The binder covers a patch of a PH domain-containing protein from Pseudomonadota where strands and loops present phenylalanine, leucine and isoleucine side chains among polar ones, and neighbouring helices contribute lysines.

Target sequence: MPFDFKNATKTELKTEYDRIAKDMGDDQFFTKKELNFLPEVLGEGEQVLAFTSGLMDGNTWLITLTDRRIIFLDKGMVFGLKQSSISLDKVNAVSGETGIIFGSIKIEDGATQREIRNVLKKTVVKFVNKVRDALEARKSPASTNPGPAADVVSMLERLAALKTSGALTDAEFEMQKAKLLAG

The starting design is a 71-residue minibinder: GGKYKLIVFIYREEDDDKLYLVIITLYDEENDRILEEVEFPYRLDDDDDDEDEARRDAILFARQVFENFLQ

Backbone model:
Amino acid sequence: MPFDFKNATKTELKTEYDRIAKDMGDDQFFTKKELNFLPEVLGEGEQVLAFTSGLMDGNTWLITLTDRRIIFLDKGMVFGLKQSSISLDKVNAVSGETGIIFGSIKIEDGATQREIRNVLKKTVVKFVNKVRDALEARKSPASTNPGPAADVVSMLERLAALKTSGALTDAEFEMQKAKLLAG
Amino acid sequence: GGKYKLIVFIYREEDDDKLYLVIITLYDEENDRILEEVEFPYRLDDDDDDEDEARRDAILFARQVFENFLQ
């Protein structure tokens, strides 16, 4: 479902950010400034798929997955914004490690490794899975067919991902799938 | 199960009045030990209400953390 992150009003942005945050299980309590700035960094038509916050290089950063790249943002203390990104085409590996309630995400390209610590355990798993899904989507030529039919297919794909990640049991998945197809 | 406590500490840096440090500690009461401890350095705007906002944010985050732990 395309959303105009770059040109949306503040109210529209907040609603969409709240949806993504709920899906990720991370309400961005410590990266609100970075999240508010994110549209300035995005390209035209670029879609935010997921985000998380975590500790990297001694600060709390916003890490954002888009349909093009992984963006790292830190609106630091006195000297303004630190930002970098890794194109999805350059991502060599993404992995997660979990502790008792927190974990970490490691993202590797050919030149650097980034470790993001102090991420909520369930958010680690969801973010890694979202990155893998985005990498897989780039192997197939993108569909440019926006419409109501695409919404149903997208919902089915999200349901299947939830089952695969363990967020839904087989019974819960079949019940939701049946409801979606009946509609 | 078990007896666990989530401790939340928020500290404002003396030399930078907009920099906050939130520390979350998972404590095992039965064995009297810390299981996990993490920190979140984080910055707020220059408003008189920043400290109250920072406390509210830390409390809400801690609630989210504890709810995830209990699942």
């Amino acid at each position: 479902m395309p959303f105009d992150f770059k040109n949306a009003t503040k109210t529209e942005l907040k609603t969409e950010y709240d949806r993504i945050a709920k899906d990720m299980g991370d309400d961005q309590f410590f990266t609100k400034k970075e999240l508010n700035f994110l549209p300035e960094v995005l390209g035209e038509g670029e879609q935010v798929l997921a985000f998380t916050s975590g500790l990297m290089d001694g600060n709390t950063w916003l890490i954002t997955l888009t349909d093009r790249r992984i963006i790292f943002l830190d609106k630091g203390m006195v000297f303004g914004l630190k930002q970098s990104s890794i194109s999805l085409d350059k991502v060599n590996a993404v992995s997660g490690e979990t502790g008792i309630i927190f974990g970490s995400i490691k993202i590797e390209d050919g030149a650097t490794q980034r470790e993001i610590r102090n991420v909520l355990k369930k958010t680690v798993v969801k973010f890694v899975n979202k990155v893998r899904d985005a990498l897989e989507a780039r192997k197939s030529p993108a569909s440019t067919n926006p419409g109501p039919a695409a919404d149903v297919v997208s919902m089915l794909e999200r349901l299947a991902a939830l089952k695969t990640s363990g967020a839904l049991t087989d019974a819960e998945f079949e019940m939701q799938k049946a409801k979606l197809l009946a509609g | 199960g078990g007896k666990y406590k989530l401790i939340v500490f928020i500290y404002r840096e003396e030399d930078d009045d907009k920099l906050y440090l939130v520390i979350i500690t998972l404590y095992d009461e039965e064995n009297d030990r810390i299981l996990e401890e993490v920190e979140f350095p984080y910055r707020l705007d220059d408003d008189d209400d920043d400290e109250d906002e920072a406390r509210r944010d830390a409390i809400l985050f801690a609630r989210q953390v504890f709810e995830n732990f209990l699942q």

The binder meets the target mainly through its third strand and its helix. The strand runs past target residues I100, F102, N118 and T60, while the helix faces the target's F29, F30, K32 and L120. All structures and binding outcomes here are computational estimates, and none has been measured. Each step makes one substitution in the working design, the best so far, and is judged against it.

What happens with R43M, in the binder's third strand?

Result: Predicted affinity is about the same, and the substitution is not kept. Arginine lies against the target's G76 and M77, whereas methionine reaches only M77. Binder L35 also loses contact with target I100, and binder Q64 with target L120. The positive charge seems dispensable here.

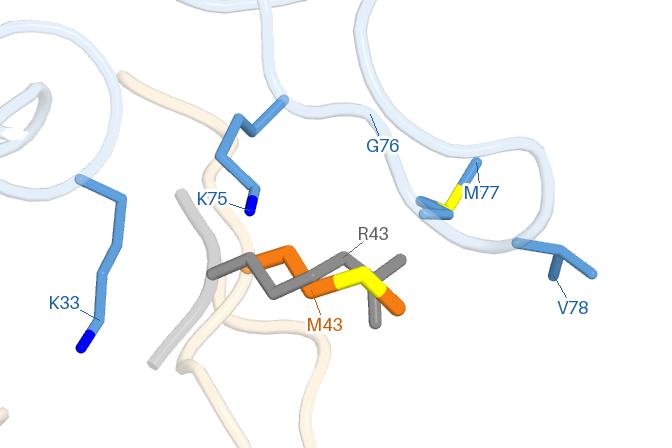
R43M near target K33, G76 and M77, with the old side chain in gray, the new one in orange and target residues in blue. Dashes in these pictures mark polar contacts in a single prediction; the text goes by what most predictions agree on, which may be fewer bonds.

How does the design respond to E36I, earlier in the same strand?

Result: Predicted affinity decreases sharply, so E36 stays. The glutamate hydrogen-bonds to the backbone of the target loop formed by I100, I101 and F102, and rests against I100 and F102. With isoleucine, the binder cannot be placed reliably. A hydrocarbon side chain cannot make those hydrogen bonds, which probably explains the loss.

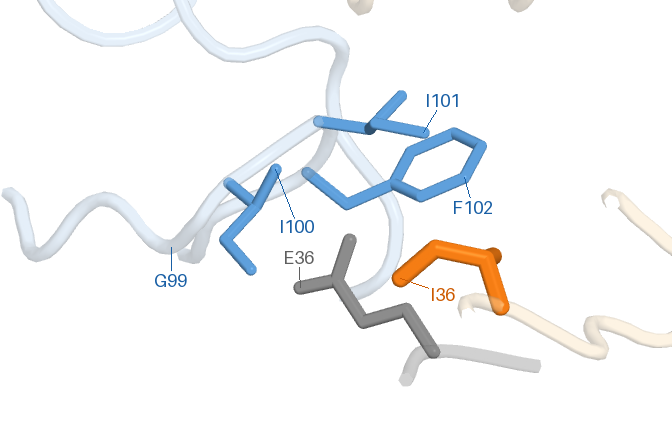
E36I beside target G99, I100, I101 and F102.

What does an extra carbon do in V38I, also on the third strand?

Result: Predicted affinity is lower, and valine is retained. Both side chains touch the target's F102 and N118, but with isoleucine the binder's F40 and F61 lose contact with F102, and F61 also leaves target L120. The added bulk may disturb the packing of its neighbours.

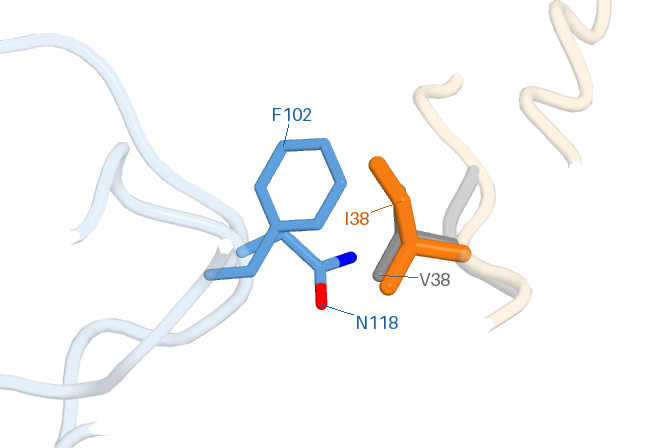
V38I with target F102 and N118.

What if R43E reverses the charge at binder position 43?

Result: Predicted affinity is essentially unchanged, and arginine stays. Glutamate keeps the contacts with target G76 and M77, adding a hydrogen bond to the M77 backbone and a salt bridge to target K33. However, the salt bridges from binder D45 to K33 and from binder E53 to target K32 disappear, so gains and losses may cancel.

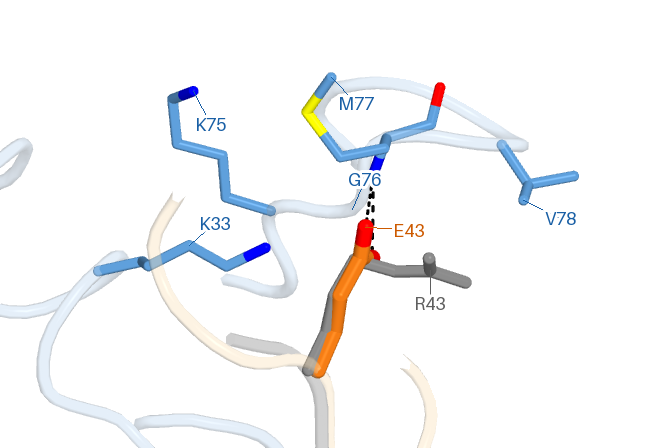
R43E near target K33, G76 and M77.

How does F40H, exchanging one ring for another in the third strand, fare?

Result: Predicted affinity decreases, and the substitution is dropped. Phenylalanine sits among the target's F30, F102 and N118, while histidine touches only F30 and N118. Elsewhere, binder E36 gains contact with target I101 and binder E53 loses its salt bridge to target K32. The smaller, more polar ring is probably a poorer match for these aromatic surroundings.

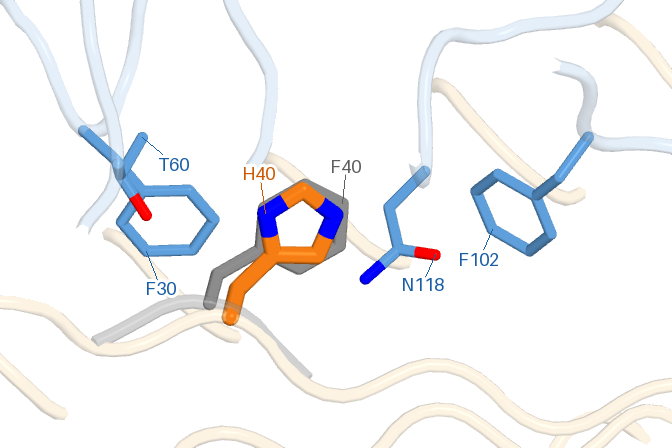
F40H among target F30, T60, F102 and N118.

What comes of L44E, in the binder loop after the third strand?

Result: Predicted affinity holds roughly level, so leucine remains. L44 hydrogen-bonds to target K33 through its backbone. Glutamate only grazes that lysine, and binder D45 loses its salt bridge to it. Placing an acid near a lysine does not guarantee that they pair.

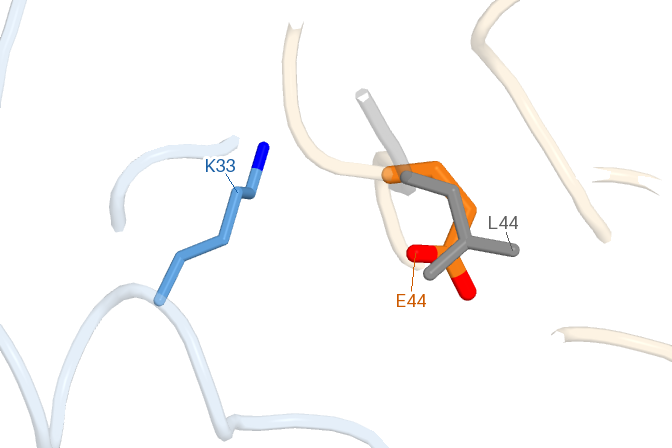
L44E beside target K33.

What is the effect of L60W, on the binder's helix?

Result: The design has lower predicted affinity and is set aside. Leucine rests on target F29, and tryptophan touches both F29 and target D27. Meanwhile, the hydrogen bonds from binder Q64 to D27 and from binder Q71 to target K122 are lost. The large ring may cost more in polar contacts than it adds in packing.

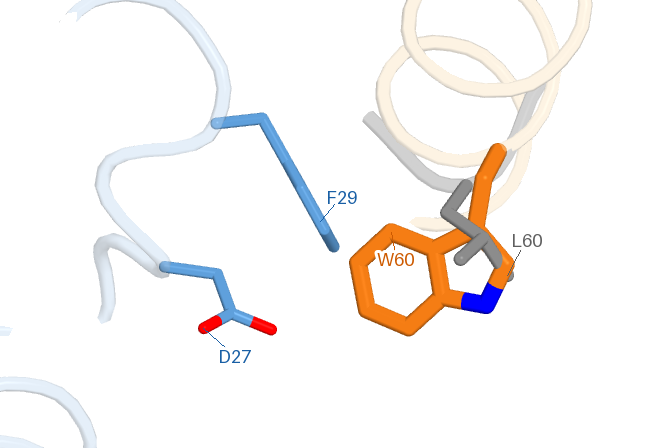
L60W with target D27 and F29.

And Q64L, a turn further along the helix?

Result: There is little change in predicted affinity, and glutamine is kept. It hydrogen-bonds to the target's D27 and G25 backbone and touches target L120. Leucine gives up those bonds and lies against target D26 and L120, while binder F61 loses contact with L120. Nonpolar packing may roughly compensate for the hydrogen bonds.

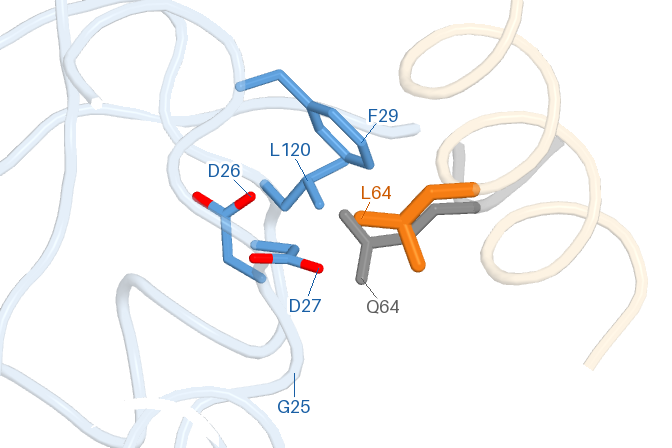
Q64L near target G25, D26, D27 and L120.

What happens when Q71N shortens the binder's C-terminal side chain?

Result: Predicted affinity stays much the same, and Q71 remains. Glutamine hydrogen-bonds to target K122, whereas asparagine makes no lasting contact. This bond at the chain's end appears to contribute little.

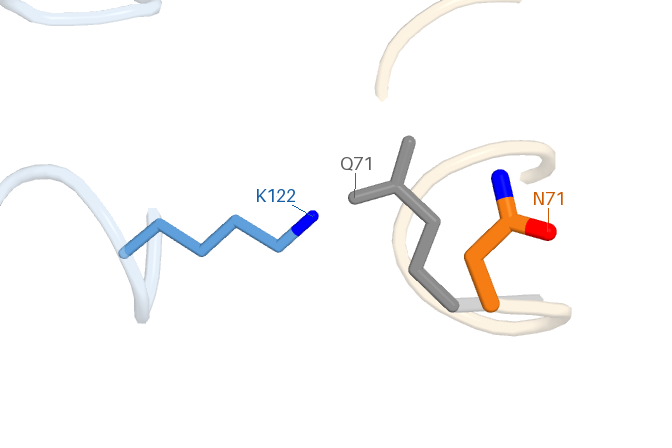
Q71N beside target K122.

How does a large aromatic side chain fare in the third strand, with E36W?

Result: Predicted affinity is far lower, and the substitution is discarded. Where glutamate bonds to the backbone of target I100, I101 and F102, tryptophan leaves the binder without a dependable modelled position. Isoleucine did the same, suggesting that this loop needs a hydrogen-bond acceptor despite its greasy side chains.

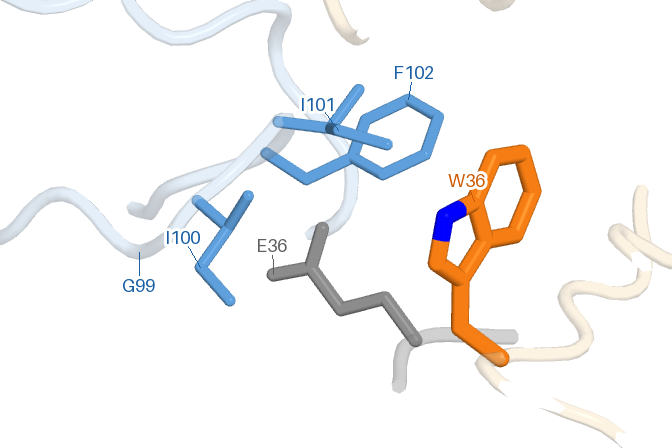
E36W beside target G99, I100, I101 and F102.

What does Y42L do, further along that strand?

Result: Predicted affinity is comparable, and tyrosine stays. Either residue lies against target F30. With leucine, binder A58 also touches F30 and binder D49 forms a salt bridge with target K33, without a net benefit. The position seems able to do its job without an aromatic ring.

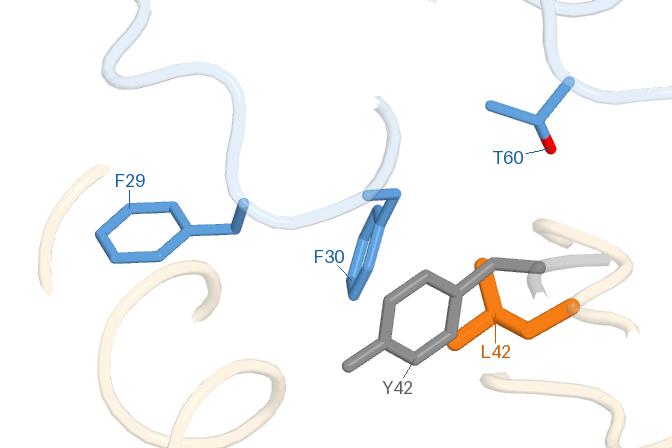
Y42L with target F29, F30 and T60.

What follows from N68V, near the end of the binder's helix?

Result: Predicted affinity increases, and N68V enters the working design. Asparagine only brushes the target's L120 and K122, while valine settles against target I101, L120 and K121. A nonpolar side chain probably suits the isoleucine, the leucine and the hydrocarbon stem of the lysine. The gain comes despite the loss of binder D45's salt bridge to target K33.

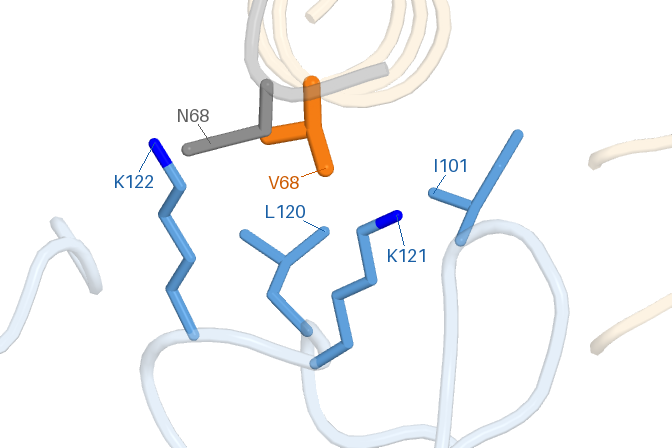
N68V among target I101, L120, K121 and K122.

With V68 in place, how does the strand substitution V38I behave?

Result: Predicted affinity decreases steeply, so V38 stays. Isoleucine preserves valine's contacts with target F102 and N118, but binder F61 again parts from F102. Binder P41 also loses its backbone-to-backbone hydrogen bond with target T60, although binder E36 gains contact with target I101. Both tests suggest that this site has little room beyond a valine.

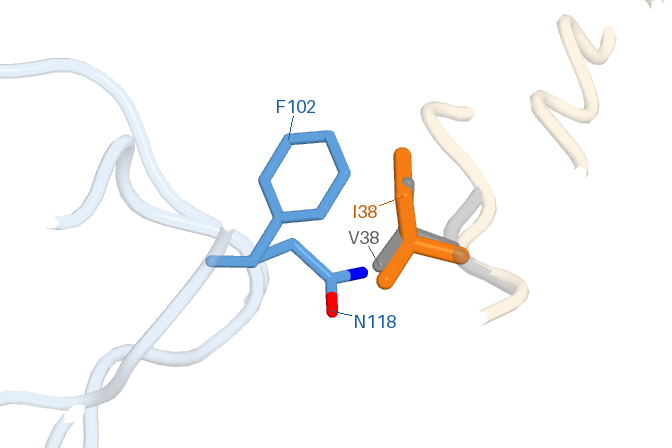
V38I next to target F102 and N118.

What if P41Q replaces the proline in the third strand?

Result: Predicted affinity is much lower, and proline is retained. It fits against the target's L55 and N59 while its backbone bonds to target T60. Glutamine keeps a hydrogen bond to T60 and adds one to the backbone of target G58, but loses the packing and the backbone-to-backbone bond with T60. Proline's rigid ring probably both fills this spot and holds the strand in position.

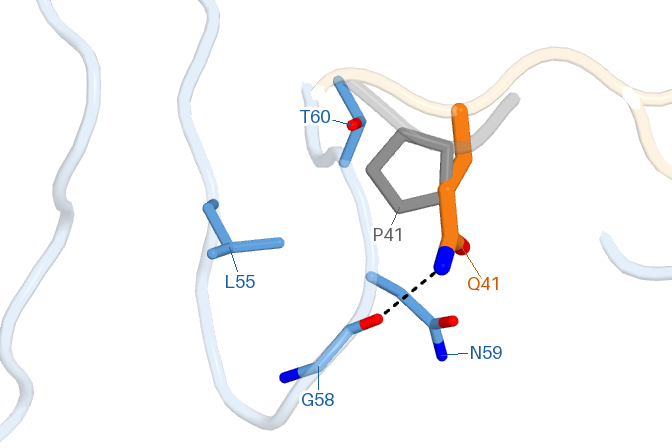
P41Q with target L55, G58, N59 and T60.

How does V22I, in the binder's second strand, compare?

Result: Predicted affinity decreases, and the working design keeps valine. Both residues touch target F30. With isoleucine, the backbone of binder R43 gains a hydrogen bond to target K33, but binder P41 loses its bond to the backbone of target T60. The extra bulk may nudge the adjacent strand out of place.

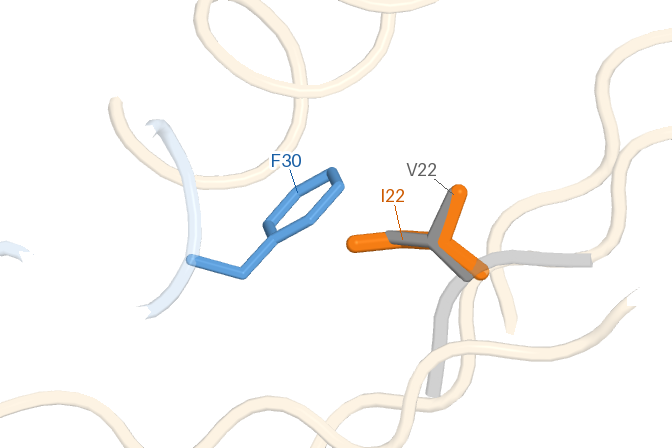
V22I beside target F30.

What happens when V65A trims a side chain on the helix?

Result: Predicted affinity is higher, and V65A is carried forward alongside N68V. Valine presses against the target's I101 and F102, while alanine only skims those residues and target L120. The contacts alone do not explain the gain. Alanine's strong helical preference, or relief of crowding, might be responsible.

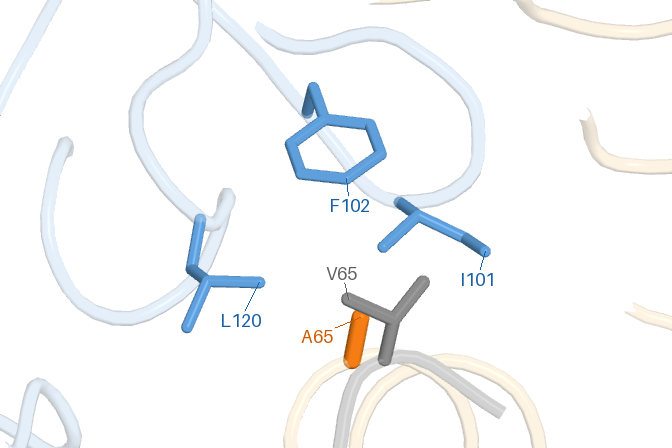
V65A near target I101, F102 and L120.

What does an amide do in the third strand, with F40Q?

Result: This gives lower predicted affinity, so F40 stays. In the working design, phenylalanine touches target F30 and N118. Glutamine still touches F30 and hydrogen-bonds to target T60 and N118, but binder P41 loses its bond to the T60 backbone. New contacts from binder E36 to target I101 and from the binder's R43 backbone to target K33 do not make up the difference. As with histidine, a polar group seems a poor replacement for the nonpolar ring.

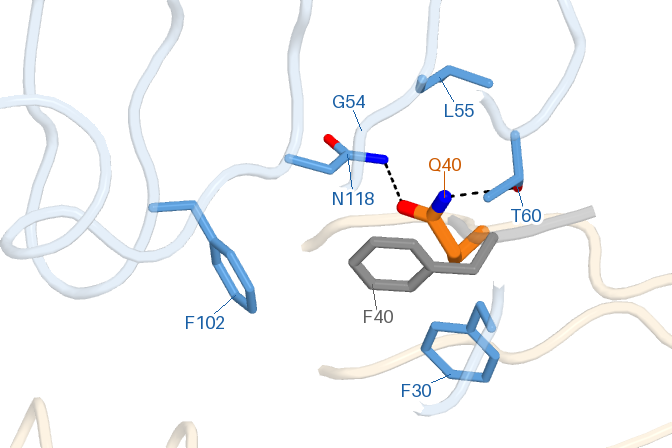
F40Q among target F30, T60, F102 and N118.

What is the outcome of F66W, which enlarges an aromatic residue on the helix?

Result: Predicted affinity increases, and F66W joins the working design. Neither side chain makes a persistent contact with the target, so the interface offers no direct explanation. Tryptophan may act through the binder's own fold.

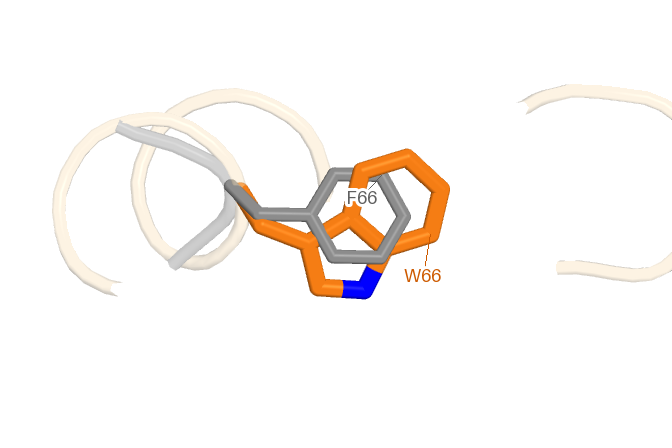
F66W, with no target residue near enough to be drawn.

The best design overall combines V65A, F66W and N68V. Its predicted affinity is much higher than that of the starting design, and its interface is modelled with confidence.

Final sequence: GGKYKLIVFIYREEDDDKLYLVIITLYDEENDRILEEVEFPYRLDDDDDDEDEARRDAILFARQAWEVFLQ

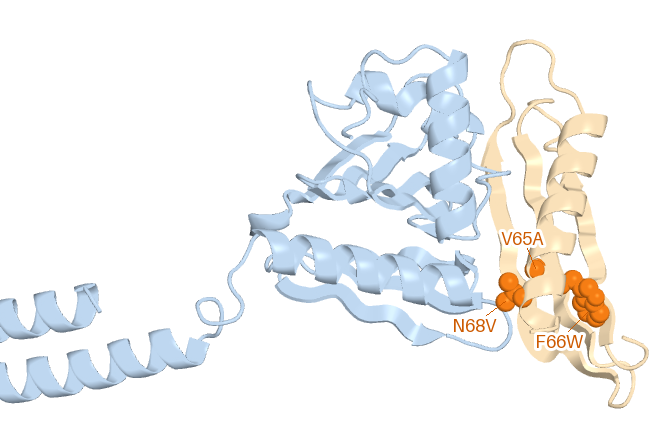
The whole final complex, with the target in pale blue, the binder in pale orange and the side chains changed by V65A, F66W and N68V as orange spheres.

For this target, the predictions favor a binder anchored by its third strand: glutamate at 36 to bond with the backbone of target I100 to F102, valine at 38, phenylalanine at 40 against target F30 and N118, and proline at 41 beside target L55, N59 and T60. On the helix they favor a small residue at 65, tryptophan at 66 and a compact nonpolar residue at 68. Binder F61 and F69 also cover hydrophobic surface, and binder E53 and D57 pair with target K32, though these were not varied. Binder positions 42, 43, 44, 64 and 71 tolerate the substitutions tried. The predictions argue against hydrophobic replacements at 36, polar ones at 40, glutamine at 41, and extra bulk at 22, 38 or 60.